Client: The target is the flagellar basal body rod protein FlgB from Bacillota.

Target sequence: MISNNMYNGINILGKSLDASLMRHNVISENIANEDTPGYKRKDVKFEGLLQEALLSNNKLSDIDTNALTPQVVVDKANLSYRLDGNNVNIDTEMTELTKNQIKFNVLVDQVSNNFSRIKTVLSR

Starting minibinder sequence: NPPPTTPKEVLKEILRKMLRNAISKISAEIARVKREHDEGDPKVQESILFLKGVREILRSRLAGV

Here is the predicted structure of the unmutated complex.
């Protein structure tokens, strides 16, 4: 019998994958608008939502995964020295791209080692 | 003389490669677990089922890129 914790774990992973897909698209849009006066870079809000859900619930089965939908947000707090009001920095966007790739790969590695981690947790 | 790829197409290909690599890693882990453990063990069955579920999610996302 598949536990509700495992079912929600799979669904949370799906939401995390969707956040990565969305973040790639948002970074592409920011890069395409580096020269657009007044443009404010977009970001994806997900990891904070997940962290709050994990802290507010003792069990994965209690988490409402429908509330963990990744959201595109406009980053108005990222200040810029640019006279045109655009707050895009290509070096920062490329760094965010790499960070997103690393986070995705780390998540996949943790999932792919699931059996080993179950044994390690049981041994504590 | 158009460029061979656009930034959007480069980013899509990066994501496809990430998904393919992830699917390959999970497939390899499934094979390793089956090789090294007794599939009759309920904990082993649960781990394999979880890995297969994740792989299907990744395959579905790859198909949509």
């Amino acid at each position: 019998m598949i536990s509700n914790n495992m079912y929600n774990g799979i669904n949370i992973l799906g939401k995390s994958l969707d956040a990565s897909l969305m973040r790639h698209n948002v970074i592409s849009e920011n890069i395409a608008n580096e020269d657009t006066p007044g443009y404010k870079r977009k970001d994806v809000k997900f990891e904070g939502l997940l962290q709050e859900a994990l802290l507010s619930n003792n069990k994965l089965s209690d988490i409402d995964t429908n509330a963990l939908t990744p959201q595109v947000v406009v980053d108005k707090a990222n200040l810029s020295y640019r006279l045109d009001g655009n707050n895009v920095n290509i070096d920062t966007e490329m760094t965010e791209l790499t960070k997103n790739q690393i986070k995705f790969n780390v998540l996949v590695d943790q999932v792919s080692n699931n059996f080993s981690r179950i044994k390690t947790v049981l041994s504590r | 003389n158009p460029p061979p790829t656009t930034p959007k197409e480069v980013l899509k290909e990066i994501l496809r490669k990430m998904l393919r690599n992830a699917i390959s890693k999970i497939s390899a882990e499934i094979a390793r677990v089956k090789r090294e453990h007794d599939e009759g063990d309920p904990k082993v069955q649960e781990s394999i089922l979880f890995l297969k579920g994740v792989r299907e999610i990744l395959r579905s996302r790859l198909a949509g890129v």

Consultant: All structures and binding outcomes here are computational predictions, and none has been measured.

Client: What does the replacement R61V do in the binder's second helix?

Consultant: It ranks far worse than the start. R61 forms a salt bridge with target D18 and rests against target L21. Valine has neither the charge nor the reach for that pairing, which probably explains the drop, though the variant cannot be placed reliably on the target.

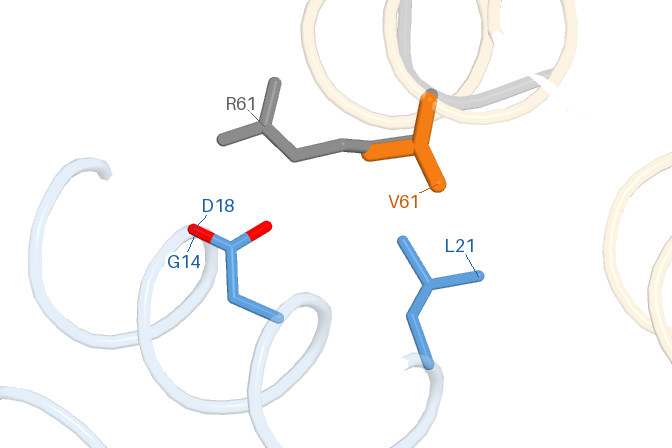
R61V laid onto the earlier design's pose, with the old side chain gray, the new one orange, and target G14, D18 and L21 blue. Dashes in these pictures mark polar contacts in a single prediction; only those that persist from model to model count as bonds in the text.

Client: And L11A, in the first helix?

Consultant: That is predicted to be neutral, so the start remains the running best. Leucine touches target S28, while alanine shows a backbone hydrogen bond to target H24. Binder L51 also loses contact with target V111. The leucine side chain seems to contribute little.

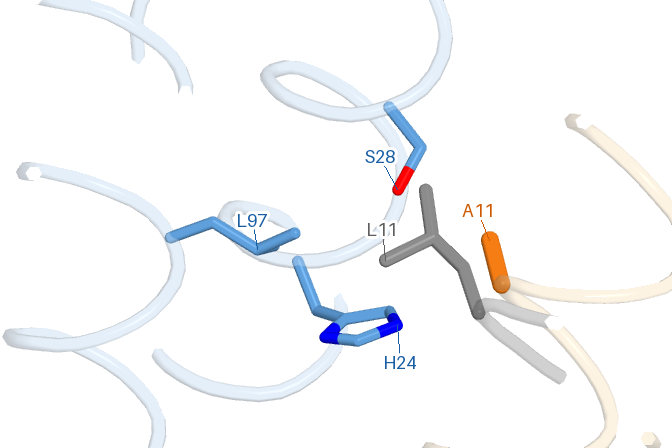
L11A beside target H24, S28 and L97.

Client: What about M18R, further along that helix?

Consultant: It is predicted to bind more weakly. Methionine lies against target Q101 and F104. The arginine variant has no dependable pose, so I can only infer that a long, charged side chain suits this partly aromatic patch poorly.

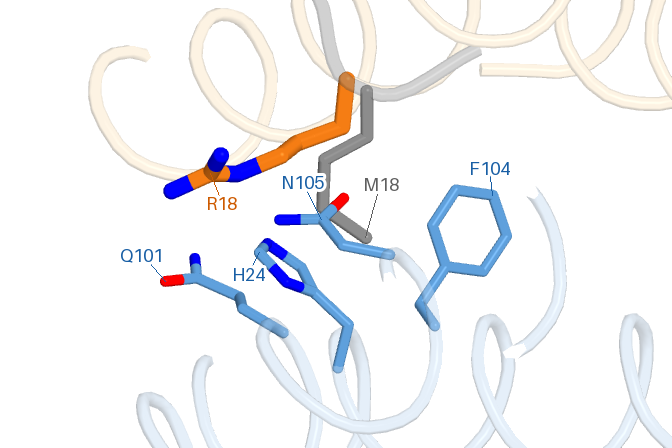
M18R with target H24, Q101, F104 and N105.

Client: How does H37G fare, in the binder's loop?

Consultant: It ranks about the same and is not kept. Histidine touches target F115, whereas glycine makes no lasting contact, suggesting that this loop interaction is dispensable.

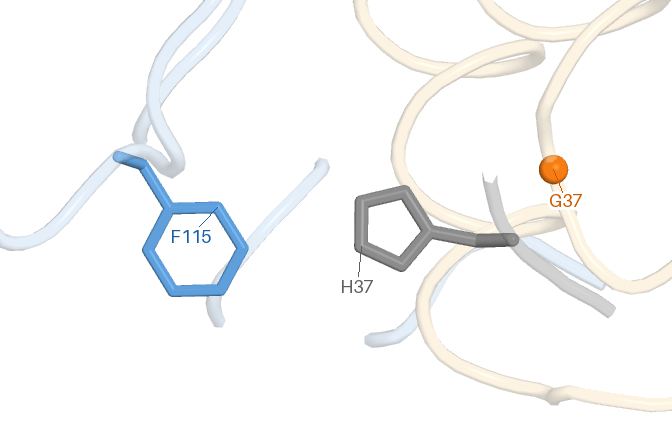
H37G near target F115.

Client: Back at binder position 18, what does M18Q do?

Consultant: Predicted binding is essentially unchanged, and methionine stays. Glutamine preserves the packing against target Q101 and F104, adding hydrogen bonds to target N105 and the backbone of Q101. Those bonds may only repay the cost of taking an amide out of water.

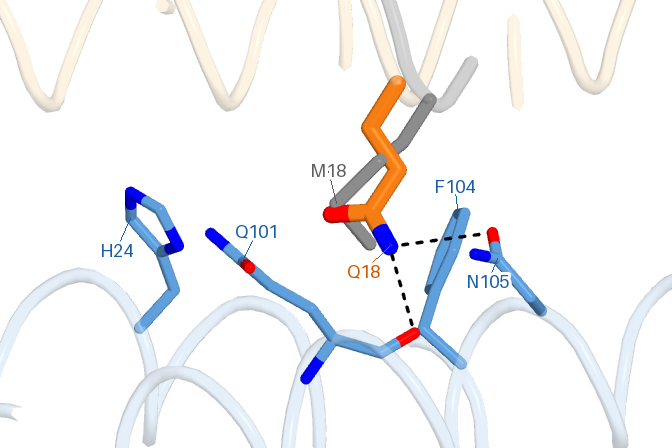
M18Q with target H24, Q101, F104 and N105.

Client: The next step pairs a replacement in each helix, L19G/E46K. What happens?

Consultant: The pair ranks far worse. In the start, L19 contacts target F104 and E46 contacts target M6, but the variant's placement is too uncertain to read. Glycine removes a hydrophobic side chain and tends to loosen a helix, while lysine reverses a charge. Either or both could be responsible.

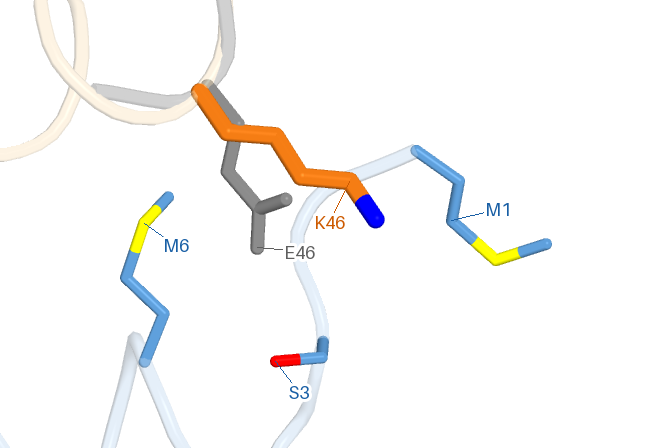
E46K laid onto the earlier design's pose, with target M1, S3 and M6.

Client: What about K43D/G53M, both in the second helix?

Consultant: This variant is predicted to bind more tightly and becomes the running best. Binder position 43 has no stable target contact before or after. G53 has none either, but methionine reaches target I2 and I10. Covering those hydrophobic residues, with a better helix former than glycine, is a plausible explanation, although neither replacement is assessed alone. Both carry forward.

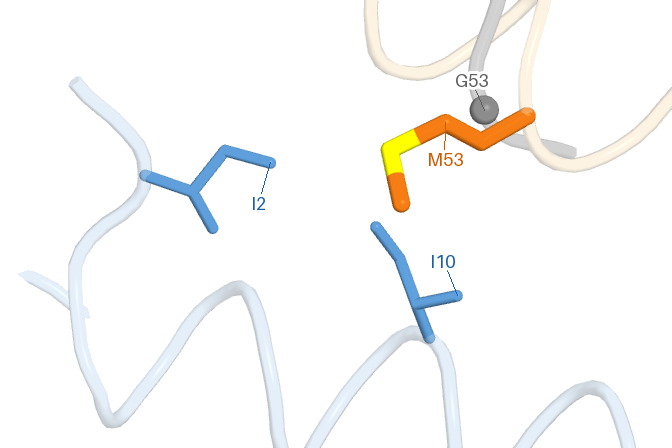
G53M with target I2 and I10.

Client: On that background, how does K8F/D43L do?

Consultant: It ranks worse, so it is dropped. In the first helix, K8 has no persistent contact, while phenylalanine meets target S28 and A32. Binder position 43 still has no steady partner. The contacts don't explain the decline, though exposing hydrophobic residues in place of charged ones may carry a cost.

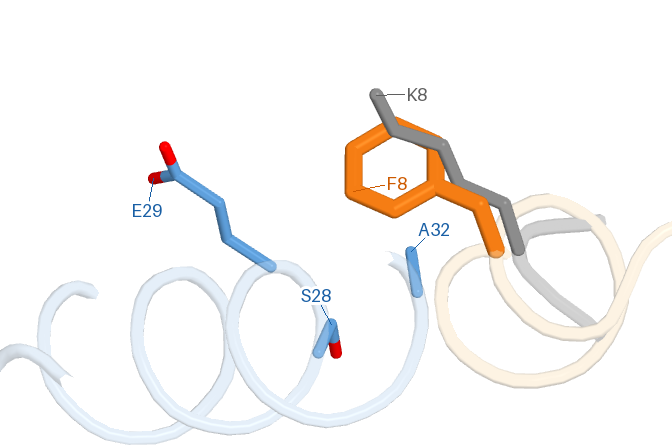
K8F beside target S28, E29 and A32.

Client: And L15Y, in the first helix?

Consultant: It is predicted to be strongly deleterious. Leucine sits against target H24. Tyrosine contacts target S20, L21 and H24, with hydrogen bonds to S20 and the L21 backbone. However, binder I14 loses target H24, and binder L19 and R61 both lose target L21. The larger ring appears to make its contacts at its neighbours' expense.

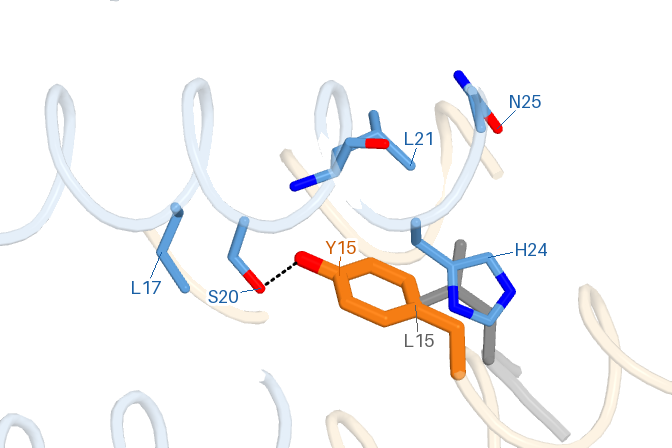
L15Y among target L17, S20, L21, H24 and N25.

Client: What does M18I give?

Consultant: A design that ranks far worse. Isoleucine still meets target Q101 and F104, but binder I14 loses target H24. Since glutamine is tolerated and arginine is not, the site seems to prefer a flexible, uncharged side chain with no branch near the backbone. Hydrophobicity alone is apparently not enough.

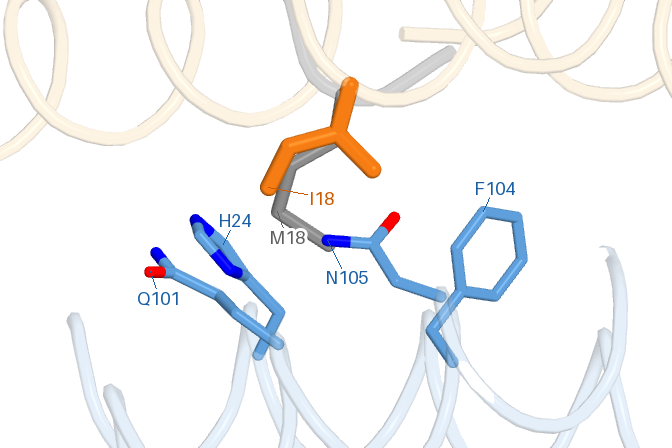
M18I with target H24, Q101, F104 and N105.

Client: How about E29F, later in the first helix?

Consultant: The prediction is weaker binding. Glutamate lies against target S112, and phenylalanine keeps that contact while also reaching target F115. The ring may be too bulky here, although the contacts themselves show no clear cause.

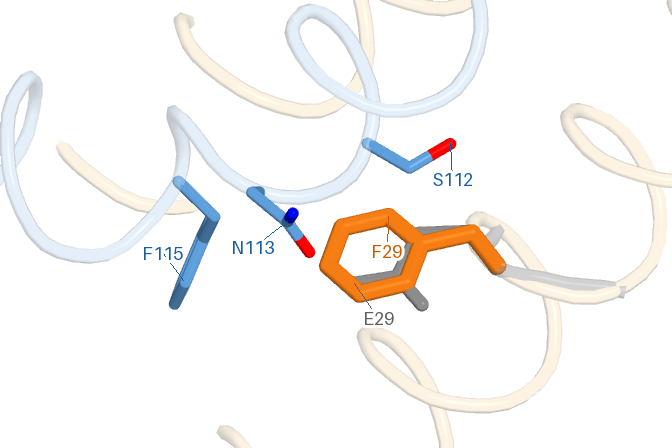
E29F with target S112, N113 and F115.

Client: What happens with I57Y, in the second helix?

Consultant: It ranks worse than the running best. Isoleucine nestles against target G14, whereas tyrosine only grazes target D18 and L21. Elsewhere, binder V33 and H37 gain target F115, and binder D41 forms a salt bridge with target K119. Yet binder F50 loses target F115, and binder L58 loses target L17. Tyrosine may fit poorly over the glycine and shift the helix.

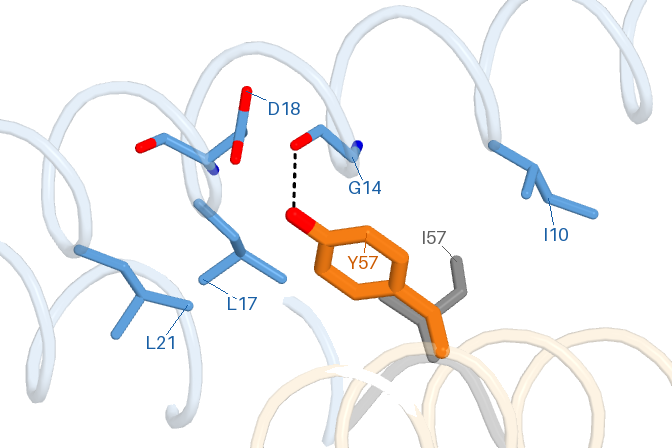
I57Y with target I10, G14, L17, D18 and L21.

Client: Returning to binder position 11, what does L11M do?

Consultant: It is predicted to be beneficial and joins the running best. In this background, leucine already contacts target S28 and makes a backbone hydrogen bond to target H24. Methionine retains both and adds packing against target H24, I27 and L97. Its flexible chain seems to reach a surface that leucine and alanine leave unused.

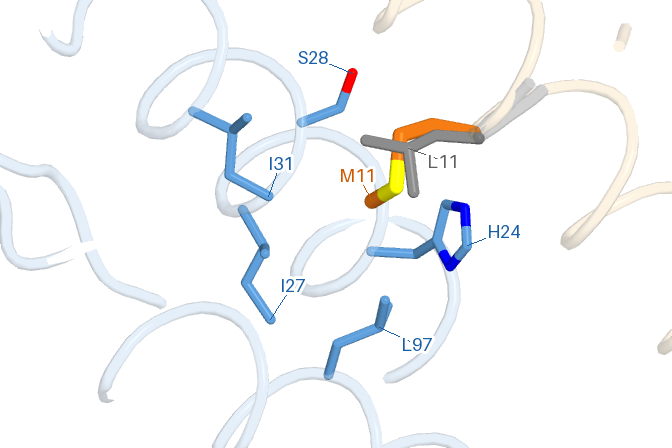
L11M among target H24, I27, S28, I31 and L97.

Client: And E29A?

Consultant: That ranks better and is carried forward too. Alanine keeps the contact with target S112, and binder R32 gains a hydrogen bond to that serine's backbone. Together with the phenylalanine result, this suggests that a small side chain lets the helix settle closer. Removing the negative charge might also free R32.

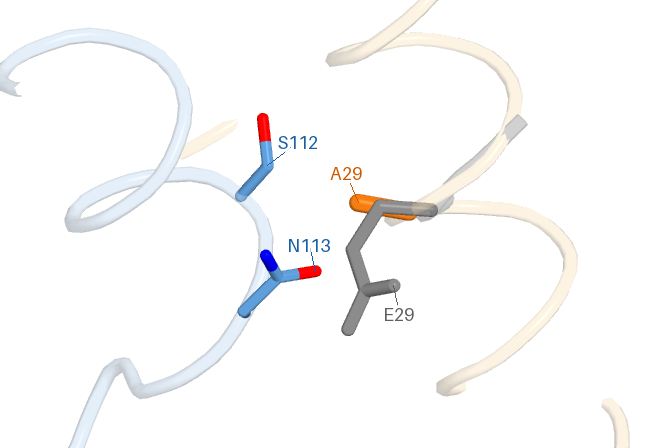
E29A beside target S112 and N113.

Client: What comes of combining L15Y/M18L?

Consultant: The pair is predicted to bind much more weakly. Tyrosine again extends beyond target H24 to S20 and L21, hydrogen bonding to the latter's backbone. Leucine keeps methionine's contacts with target Q101 and F104, while binder M11 loses its packing against target H24. L15Y alone ranks far worse on an earlier background and could account for this, so the effect of M18L is unresolved.

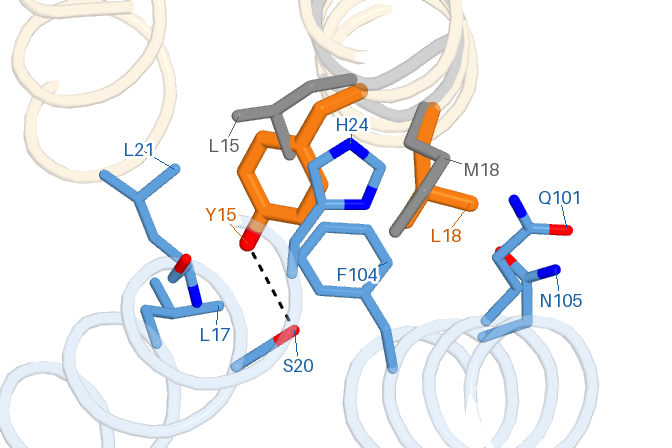
L15Y/M18L with target S20, L21, H24, Q101 and F104.

Client: How does S47I/F50L fare, in the second helix?

Consultant: It ranks far worse, leaving the running best unchanged. S47 touches target F115, and isoleucine adds target I118 and K119. F50 spans target M6, I10, L13 and I118, whereas leucine keeps M6 and I10, gives up L13 and I118, and picks up F115.

Other contacts rearrange as well. Binder H37, D43 and E46 gain target K119, L122 and I2, respectively, while binder E46 and L49 lose target M6 and binder L51 loses target V111. Losing the ring, adding bulk at position 47, or both may unseat this helix.

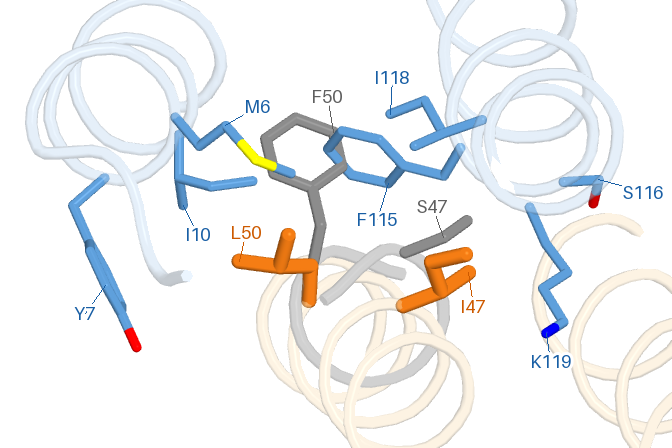
S47I/F50L with target M6, I10, F115, I118 and K119.

Client: Which design ranks best overall?

Consultant: The one carrying L11M/E29A/K43D/G53M. It ranks far better than the start, and its interface is predicted with confidence.

Final sequence: NPPPTTPKEVMKEILRKMLRNAISKISAAIARVKREHDEGDPDVQESILFLKMVREILRSRLAGV

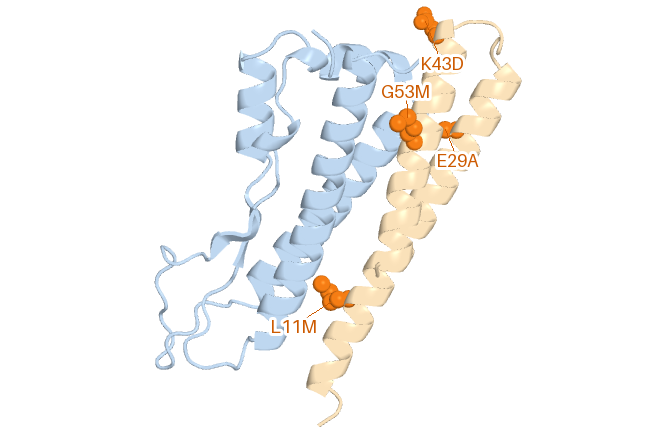
The whole final complex, with the target pale blue, the binder pale orange, and side chains that differ from the start as orange spheres.

Client: So what does this target want from a binder?

Consultant: The predictions favor a closely fitted, largely hydrophobic face on both binder helices, bordered by salt bridges. On the first helix, they favor methionine at 11, reaching target H24, S28 and L97, and leucine at 15, against target H24. Position 18 suits methionine or glutamine against target Q101 and F104, and position 29 suits a small residue such as alanine beside target S112.

On the second helix, the best model has F50 and M53 covering the hydrophobic patch around target I2, M6, I10 and L13. Binder V54 and L58 continue that face, though neither is varied, and isoleucine is preferred to tyrosine at 57. Among the salt bridges, binder R61 with target D18 has the clearest support. The final model also pairs binder K25 with target D109, and binder D43 and E46 with target K119.

The predictions disfavor aromatic rings at binder positions 15, 29 and 57, arginine or isoleucine at 18, and valine at 61. Keeping binder K8, L19, E46, S47 and F50 looks prudent, although that evidence comes only from paired replacements. Several variants gain contacts and still rank worse, so the favored side chain is one that fits its site while leaving its neighbours' packing intact.